The target is a Fic family protein from Pseudomonadaceae: MRRMTGEHATPELMAFTGRSNRSKFREQVLAPLLALGLVETTIPDKPTSSKQRYRLTAAGRALQAEQGAAQD

The starting binder is a nanobody, numbered sequentially along its chain: QLQLVESGGGLVQAGGSMRLSCAASGSIRHYVNGWHRQAPGKQRELVAAIAGSRTYYDDSVKGRFTISRDNTKNTVYLQMNSLKVEDTAVYYCARTNLYGLYDQYWGQGTQVTVSS

Modelled complex:
Amino acid sequence: MRRMTGEHATPELMAFTGRSNRSKFREQVLAPLLALGLVETTIPDKPTSSKQRYRLTAAGRALQAEQGAAQD
Amino acid sequence: QLQLVESGGGLVQAGGSMRLSCAASGSIRHYVNGWHRQAPGKQRELVAAIAGSRTYYDDSVKGRFTISRDNTKNTVYLQMNSLKVEDTAVYYCARTNLYGLYDQYWGQGTQVTVSS
Repeated sequence: MRRMTGEHATPELMAFTGRSNRSKFREQVLAPLLALGLVETTIPDKPTSSKQRYRLTAAGRALQAEQGAAQD
Repeated sequence: QLQLVESGGGLVQAGGSMRLSCAASGSIRHYVNGWHRQAPGKQRELVAAIAGSRTYYDDSVKGRFTISRDNTKNTVYLQMNSLKVEDTAVYYCARTNLYGLYDQYWGQGTQVTVSS
């Protein structure tokens, strides 16, 4: 099972999800996670950089652990 | 396979209220739940989201919309007050799993039409 560990660029996250449309991925998957504070950017001064990388926050790691315990 | 079914949409006059429901066929408790909408000719966009005690609202709906969920009924809600014509869209609920990022599920959508 794949899970976020450390920093990831957008192409890596898209590969995890099997997504090929970057705009839809950012709006439908990444935006809710960022907005809820579960994922954060590692280059905050350049929010739209193509080299932007993402990682779980403390809250994101806590939720991920709960999901792993509840996984069927 | 998890199924999400939206209900509660329909026609409402501007200034009115409407409550959307999203019934899930499985657990929602440990997941991220969201409401998105897609207006004619526009891309689907995030409206509100909830995970644990955390909530998010798009600026266009803050103070008017409230997301909530009932984990014992596996149901997510969107209470919409002070509706505007601009809120007219198909509304979709989603459940997202951080553990694999590939377990995102969507409902079929429910139409909300706000008439002036």

All structures and effects on binding described here are computed predictions, with no laboratory measurement behind them.

Step 1 makes H30->A, N97->D and Y99->F in the starting binder, which serves as the template until a variant outranks it. The combination is predicted to be neutral. A30 gives up a hydrogen bond to target E66, but binder R29 forms a salt bridge there, which may compensate. F99 keeps most of the tyrosine's neighbors on the target.

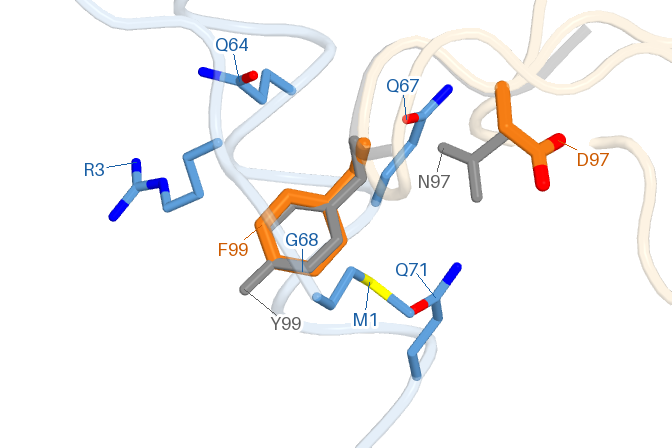
Y99->F and N97->D near target R3, Q67 and Q71, with old side chains in gray, new ones in orange and target residues in blue. Each close-up shows one of several predicted models, with close polar atoms joined by dashes; some don't hold up in repeat predictions, and the text doesn't count them.

Step 2, with H30->N, G100->Y and Q104->Y, ranks level with the template. Y100 meets target Q71 and Y104 hydrogen-bonds to target R19, while N30 loses its hold on target E66. The gains and losses may cancel.

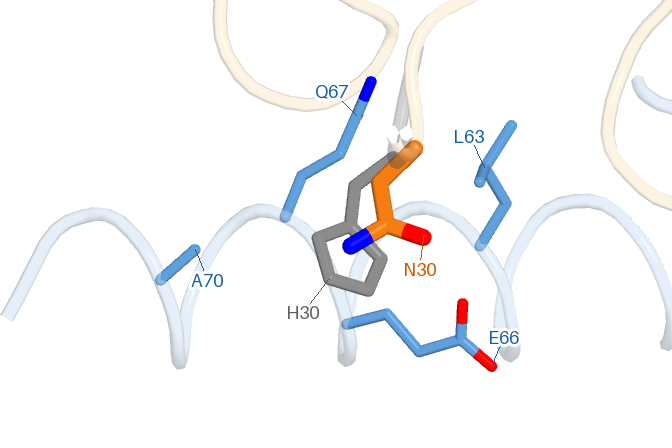
H30->N beside target L63, E66, Q67 and A70.

In step 3, T55->L, Y56->M and Y99->L leave predicted binding about the same. M56 covers target A35 and L36 as the tyrosine does, and position 55 stays peripheral. The smaller L99 retains target R3 and Q64 and adds Q67, but no longer reaches M1, G68 or Q71.

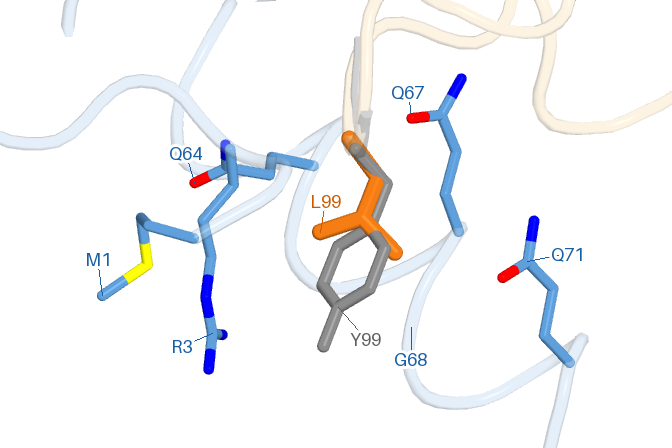
Y99->L among target M1, R3, Q64, Q67, G68 and Q71.

Step 4 pairs A51->G with N97->Y and is also predicted to be neutral. The new ring rests against target Q67, which the asparagine only grazes, while binder R54 loses its hydrogen bond to the backbone of target L36.

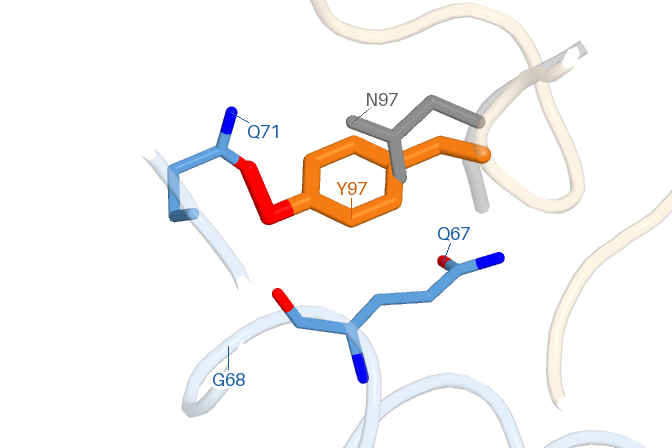
N97->Y near target Q67, G68 and Q71.

With H30->G and G100->S, step 5 is about as likely to bind as the template, by the model. Glycine forfeits the hydrogen bonds to target E66 and Q67, and S100 hardly engages the target. A third replacement of H30 without a net penalty suggests that its bonds are dispensable in this template.

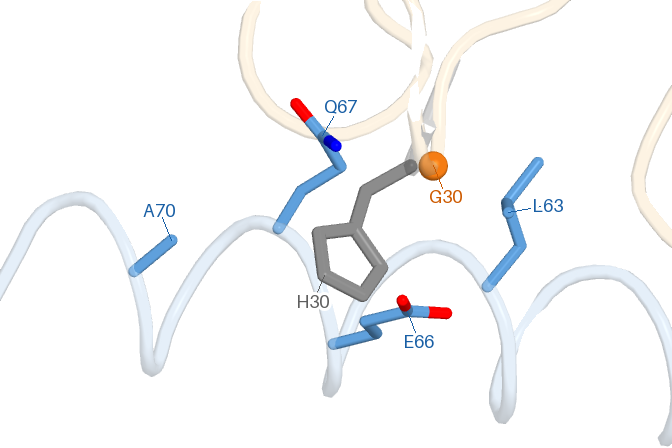
H30->G beside target E66 and Q67.

Step 6 introduces V32->F and A51->V, and the rank holds steady. Both larger side chains reach a leucine-rich patch on the target, F32 at L33, L36 and L38, and V51 at L36 and L63. Covering nonpolar surface usually helps, and the contacts do not explain why it brings no advantage here.

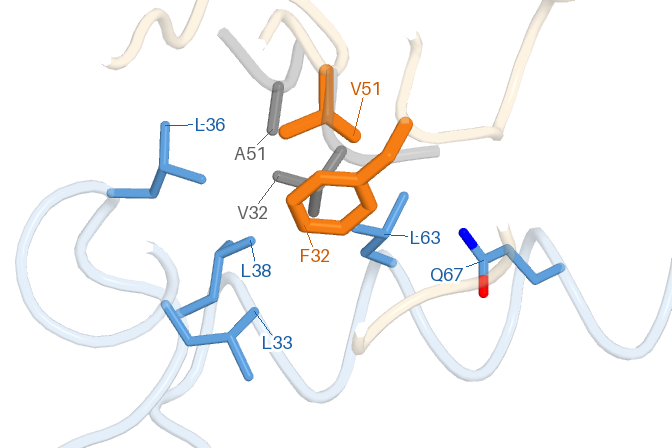
V32->F and A51->V with target L33, L36, L38 and L63.

In step 7, L98->T and Y99->F are predicted to improve binding, and the variant becomes the template. T98 keeps target L38 but releases G60 and L63. The ring at 99 leaves a largely polar stretch of the target, including R3, Q64 and Q71, for the hydrophobic M4, L33, V39 and L56. That setting suits phenylalanine, which has no hydroxyl to bury. Since F99 does not move there in step 1, the smaller residue at 98 may make room for it.

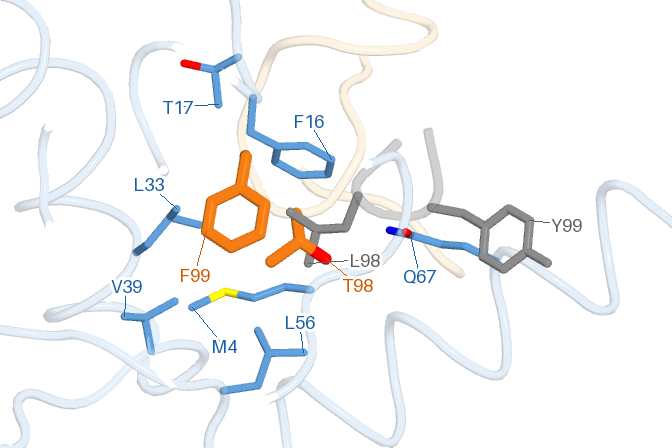
L98->T and Y99->F near target M4, L33, V39 and L56, with the old binder laid onto the new pose.

Step 8, T96->V with N97->D, ranks lower. Neither position makes much contact before or after, yet the binder shifts, losing the hydrogen bond from its L46 backbone to target Q28 and the contact of its Y56 with target P32. The effect may be indirect, through the shape of the CDR3 loop that carries both mutations.

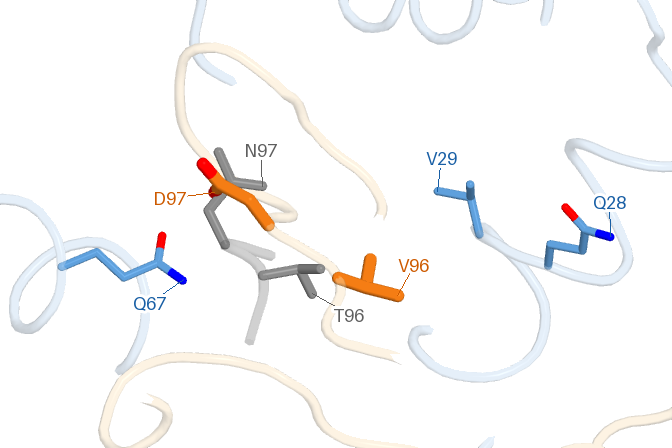
T96->V and N97->D near target Q28, V29 and Q67.

Step 9 combines R54->K with F99->Y and is predicted to be neutral, so the template stands. K54 still lies against target L36. Y99 abandons target L33, V39 and L56 and instead hydrogen-bonds to the target backbone at R2, R3 and M4. Position 99 thus appears to have both a nonpolar and a polar option.

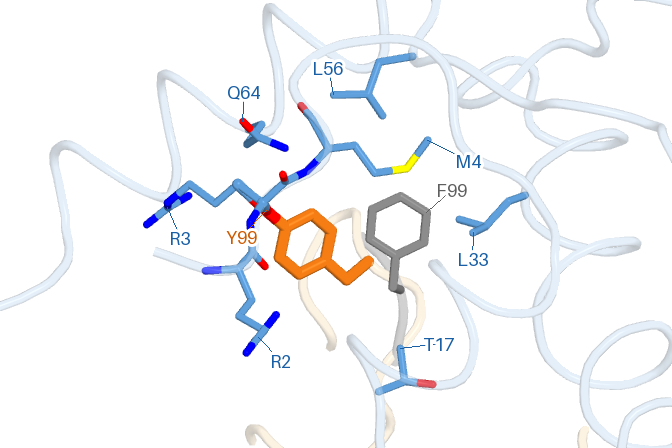
F99->Y among target R2, R3, M4, L33 and L56.

Y31->T and Y102->F, in step 10, are predicted to impair binding. The short threonine only brushes target Q67, where the tyrosine makes firm contact, and F102 trades target R2 and F16 for T17. Binder F99 also loses target L56. Either mutation could be responsible.

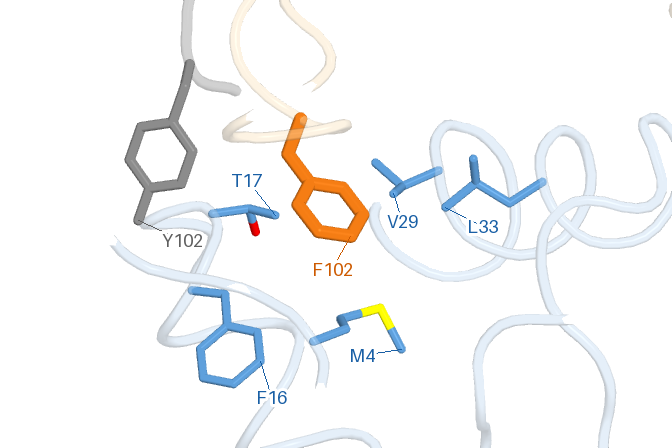
Y102->F near target M4, F16 and T17, with the old binder laid onto the new pose.

Step 11 makes Y56->L and F99->V, and the variant is less likely to bind, by the model. L56 in the binder keeps the same target partners, P32, A35 and L36. V99 retains target M4 but falls short of target L33, V39 and L56, so an underfilled pocket is the likelier cause.

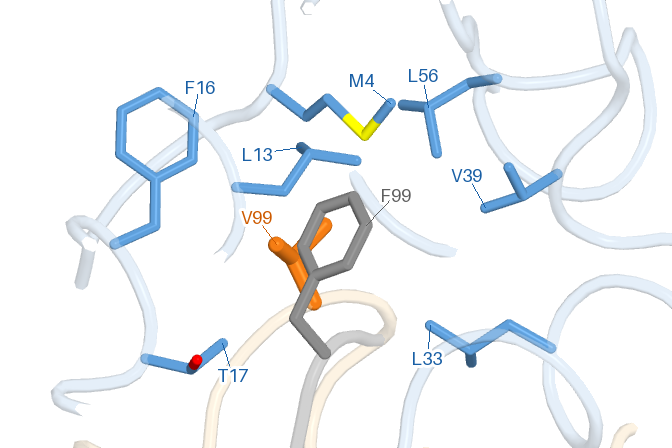
F99->V with target M4, L33, V39 and L56.

In step 12, A51->Y, Y56->I and T98->Y together rank lower. Y51 gains contacts on the target's leucine patch, but I56 loses target P32 and A35, and Y98 moves from target L38 to L33. The pose shifts, loosening binder H30 and Y31 from target E66 and Q67. The two new rings may be too bulky for the previous arrangement.

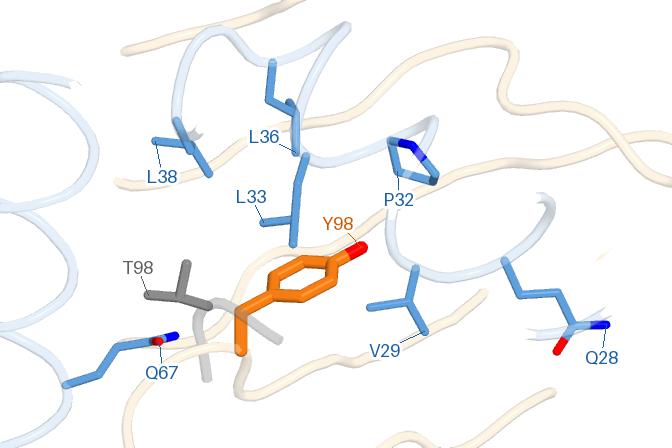
T98->Y near target L33, L36, L38 and Q67.

Step 13 introduces Y56->W and N97->S, which are predicted to be beneficial and pass into the template. W56 lies against target P32 and A35 but leaves L36, while binder R54 gains hydrogen bonds to the backbone of target A35 and L36. S97, like the asparagine, only skims target Q67. The new bonds may account for the gain, but neither mutation can be credited alone.

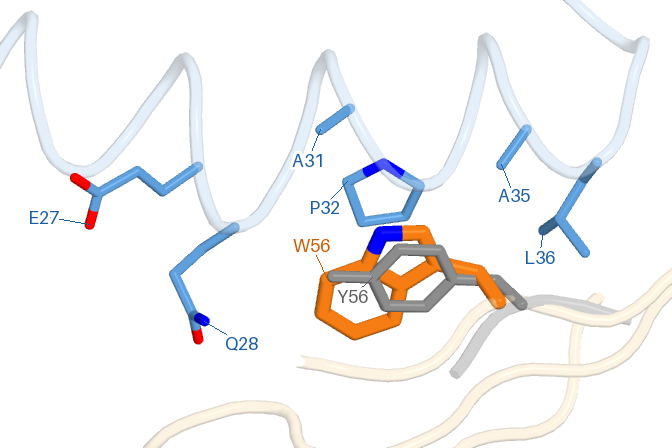
Y56->W beside target P32, A35 and L36.

With T98->L, F99->Y and G100->N, step 14 ranks higher and becomes the template. The pose shifts, and L98 settles among target L33, L38, L56, G60 and L63, whereas T98 has little contact in the preceding template. Y99 leaves the hydrophobic pocket to hydrogen-bond with target R3 and lie along Q67, G68 and Q71. N100 merely grazes target R2. The starting residues are back at 98 and 99, but the leucine now also reaches target L33 and L56, which suggests that their value depends on how the loop is seated.

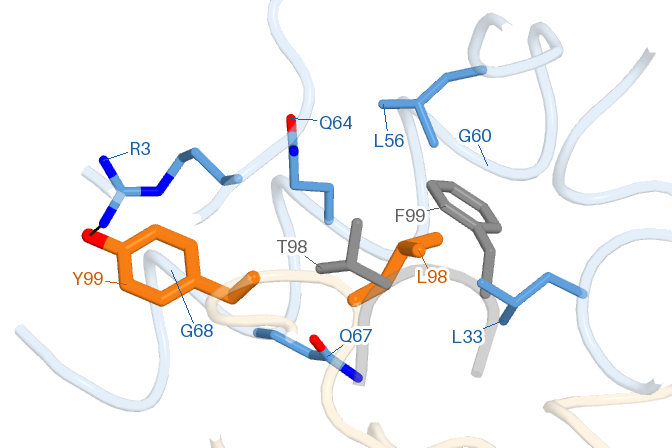
T98->L and F99->Y near target R3, L33, L56 and Q67, with the old binder laid onto the new pose.

Step 15, H30->Q with V32->W, is predicted to be deleterious. Q30 lacks the histidine's hydrogen bond to target E66, a loss tolerated in earlier steps. W32 spreads from target L33 onto L36 and L38, while binder L98 loses L33. The tryptophan may be competing for surface that the leucine already covers.

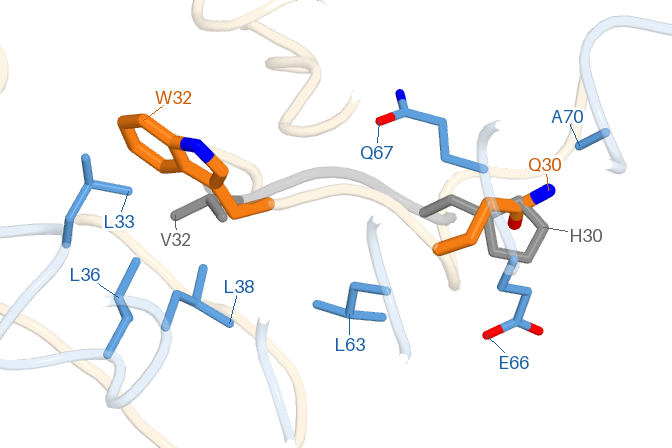
H30->Q and V32->W with target L33, L36, L38, E66 and Q67.

In step 16, Y99->L alone makes the design less likely to bind, by the model. Leucine loses the hydrogen bonds to target R3 and the contacts with G68 and Q71. Backbone pairing also breaks between binder L101 and target R2, and between binder Y102 and target F16. The same mutation is tolerated alongside others in step 3, so the tyrosine seems to matter more in the present pose, perhaps by bracing the loop.

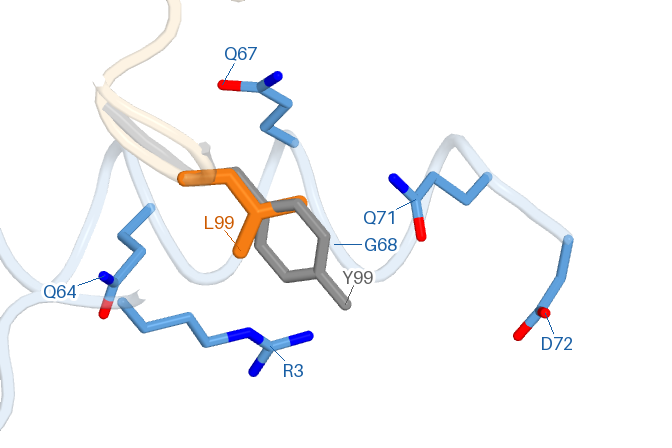
Y99->L among target R3, Q64, Q67, G68 and Q71.

Step 17 makes W56->Y and is predicted to be neutral, so W56 stays. Either ring rests on target A35, and the larger surface of tryptophan seems to add little in this pose.

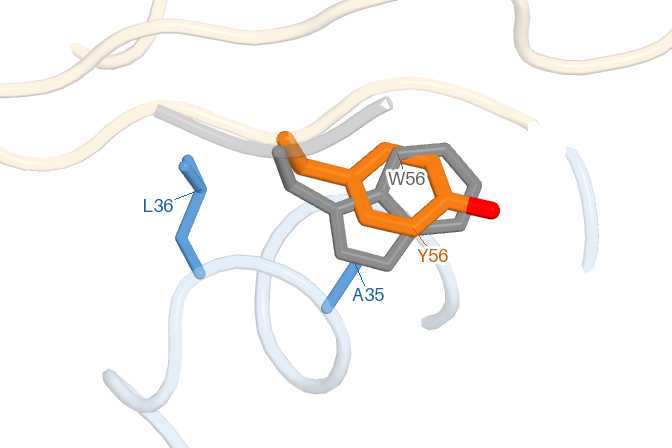
W56->Y beside target A35 and L36.

T96->L, in step 18, is predicted to improve binding and joins the template. Threonine has no consistent partner, whereas leucine reaches target V29 and P32, plausibly burying nonpolar surface on that helix. Nearby, binder L101 gains contact with target T17, and binder Q104 moves its hydrogen bond from the backbone of target Q28 to that of T17.

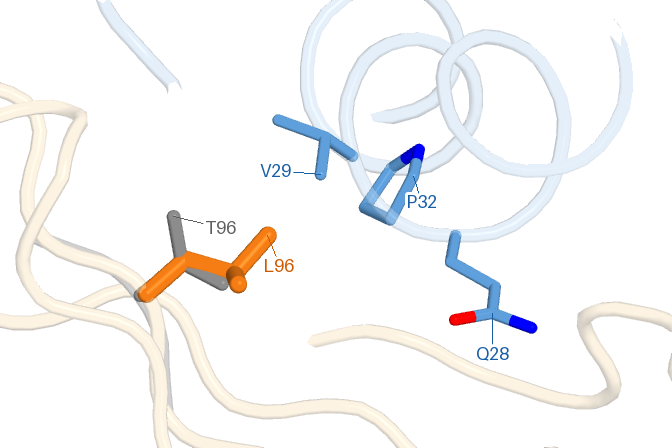
T96->L near target Q28, V29 and P32.

Step 19 makes Y99->D and ranks far lower. Aspartate forms salt bridges with target R2 and R3, but the ring's broad contact with target R3, Q67, G68 and Q71 disappears, and binder L96 loses target P32. Charged groups must shed water to pair, and these bridges probably cannot repay the lost packing.

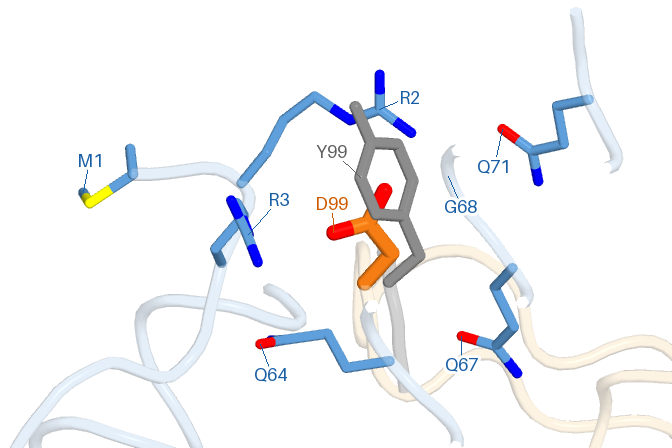
Y99->D among target R2, R3, Q67, G68 and Q71.

The best design is the template from step 18, which ranks far higher than the start and differs from it by Y56->W, T96->L, N97->S and G100->N: QLQLVESGGGLVQAGGSMRLSCAASGSIRHYVNGWHRQAPGKQRELVAAIAGSRTWYDDSVKGRFTISRDNTKNTVYLQMNSLKVEDTAVYYCARLSLYNLYDQYWGQGTQVTVSS

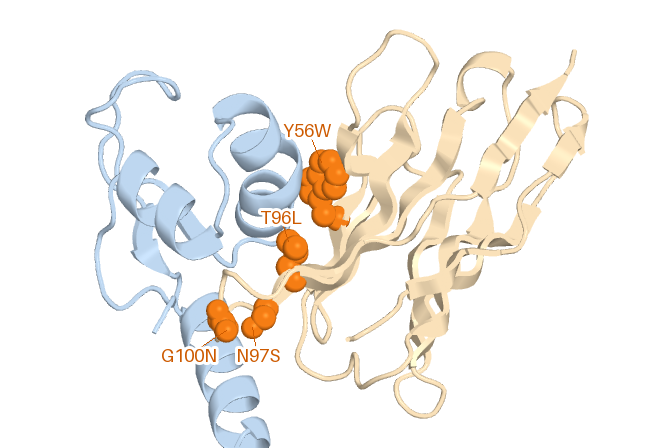
The final complex, with the target in pale blue, the binder in pale orange and the side chains that differ from the start as orange spheres.

The predictions favor a binder whose CDR3 carries the interface. They favor a sizable hydrophobic side chain in the pocket around target L33 and L56, supplied by binder L98 in the best design and by F99 in an alternative pose. With L98 in that pocket, tyrosine is the preferred residue tried at 99, hydrogen-bonding to target R3 while covering Q67, G68 and Q71. Leucine at 96 adds contact with target V29 and P32, the only gain traced to a single mutation. Binder L101 and Y102 secure the loop through backbone bonds to target R2 and F16.

Around this core, binder H30 and Y31 meet the target helix at E66 and Q67, binder R54 bonds to the backbone of target L36, and either tryptophan or tyrosine serves at binder position 56. The predictions disfavor replacing the ring at 99 with an aliphatic residue in the best pose, and especially with aspartate, despite the nearby arginines. Less certainly, since these mutations come in combinations, they disfavor crowding the leucine patch with tryptophan at 32 or tyrosines at 51 and 98.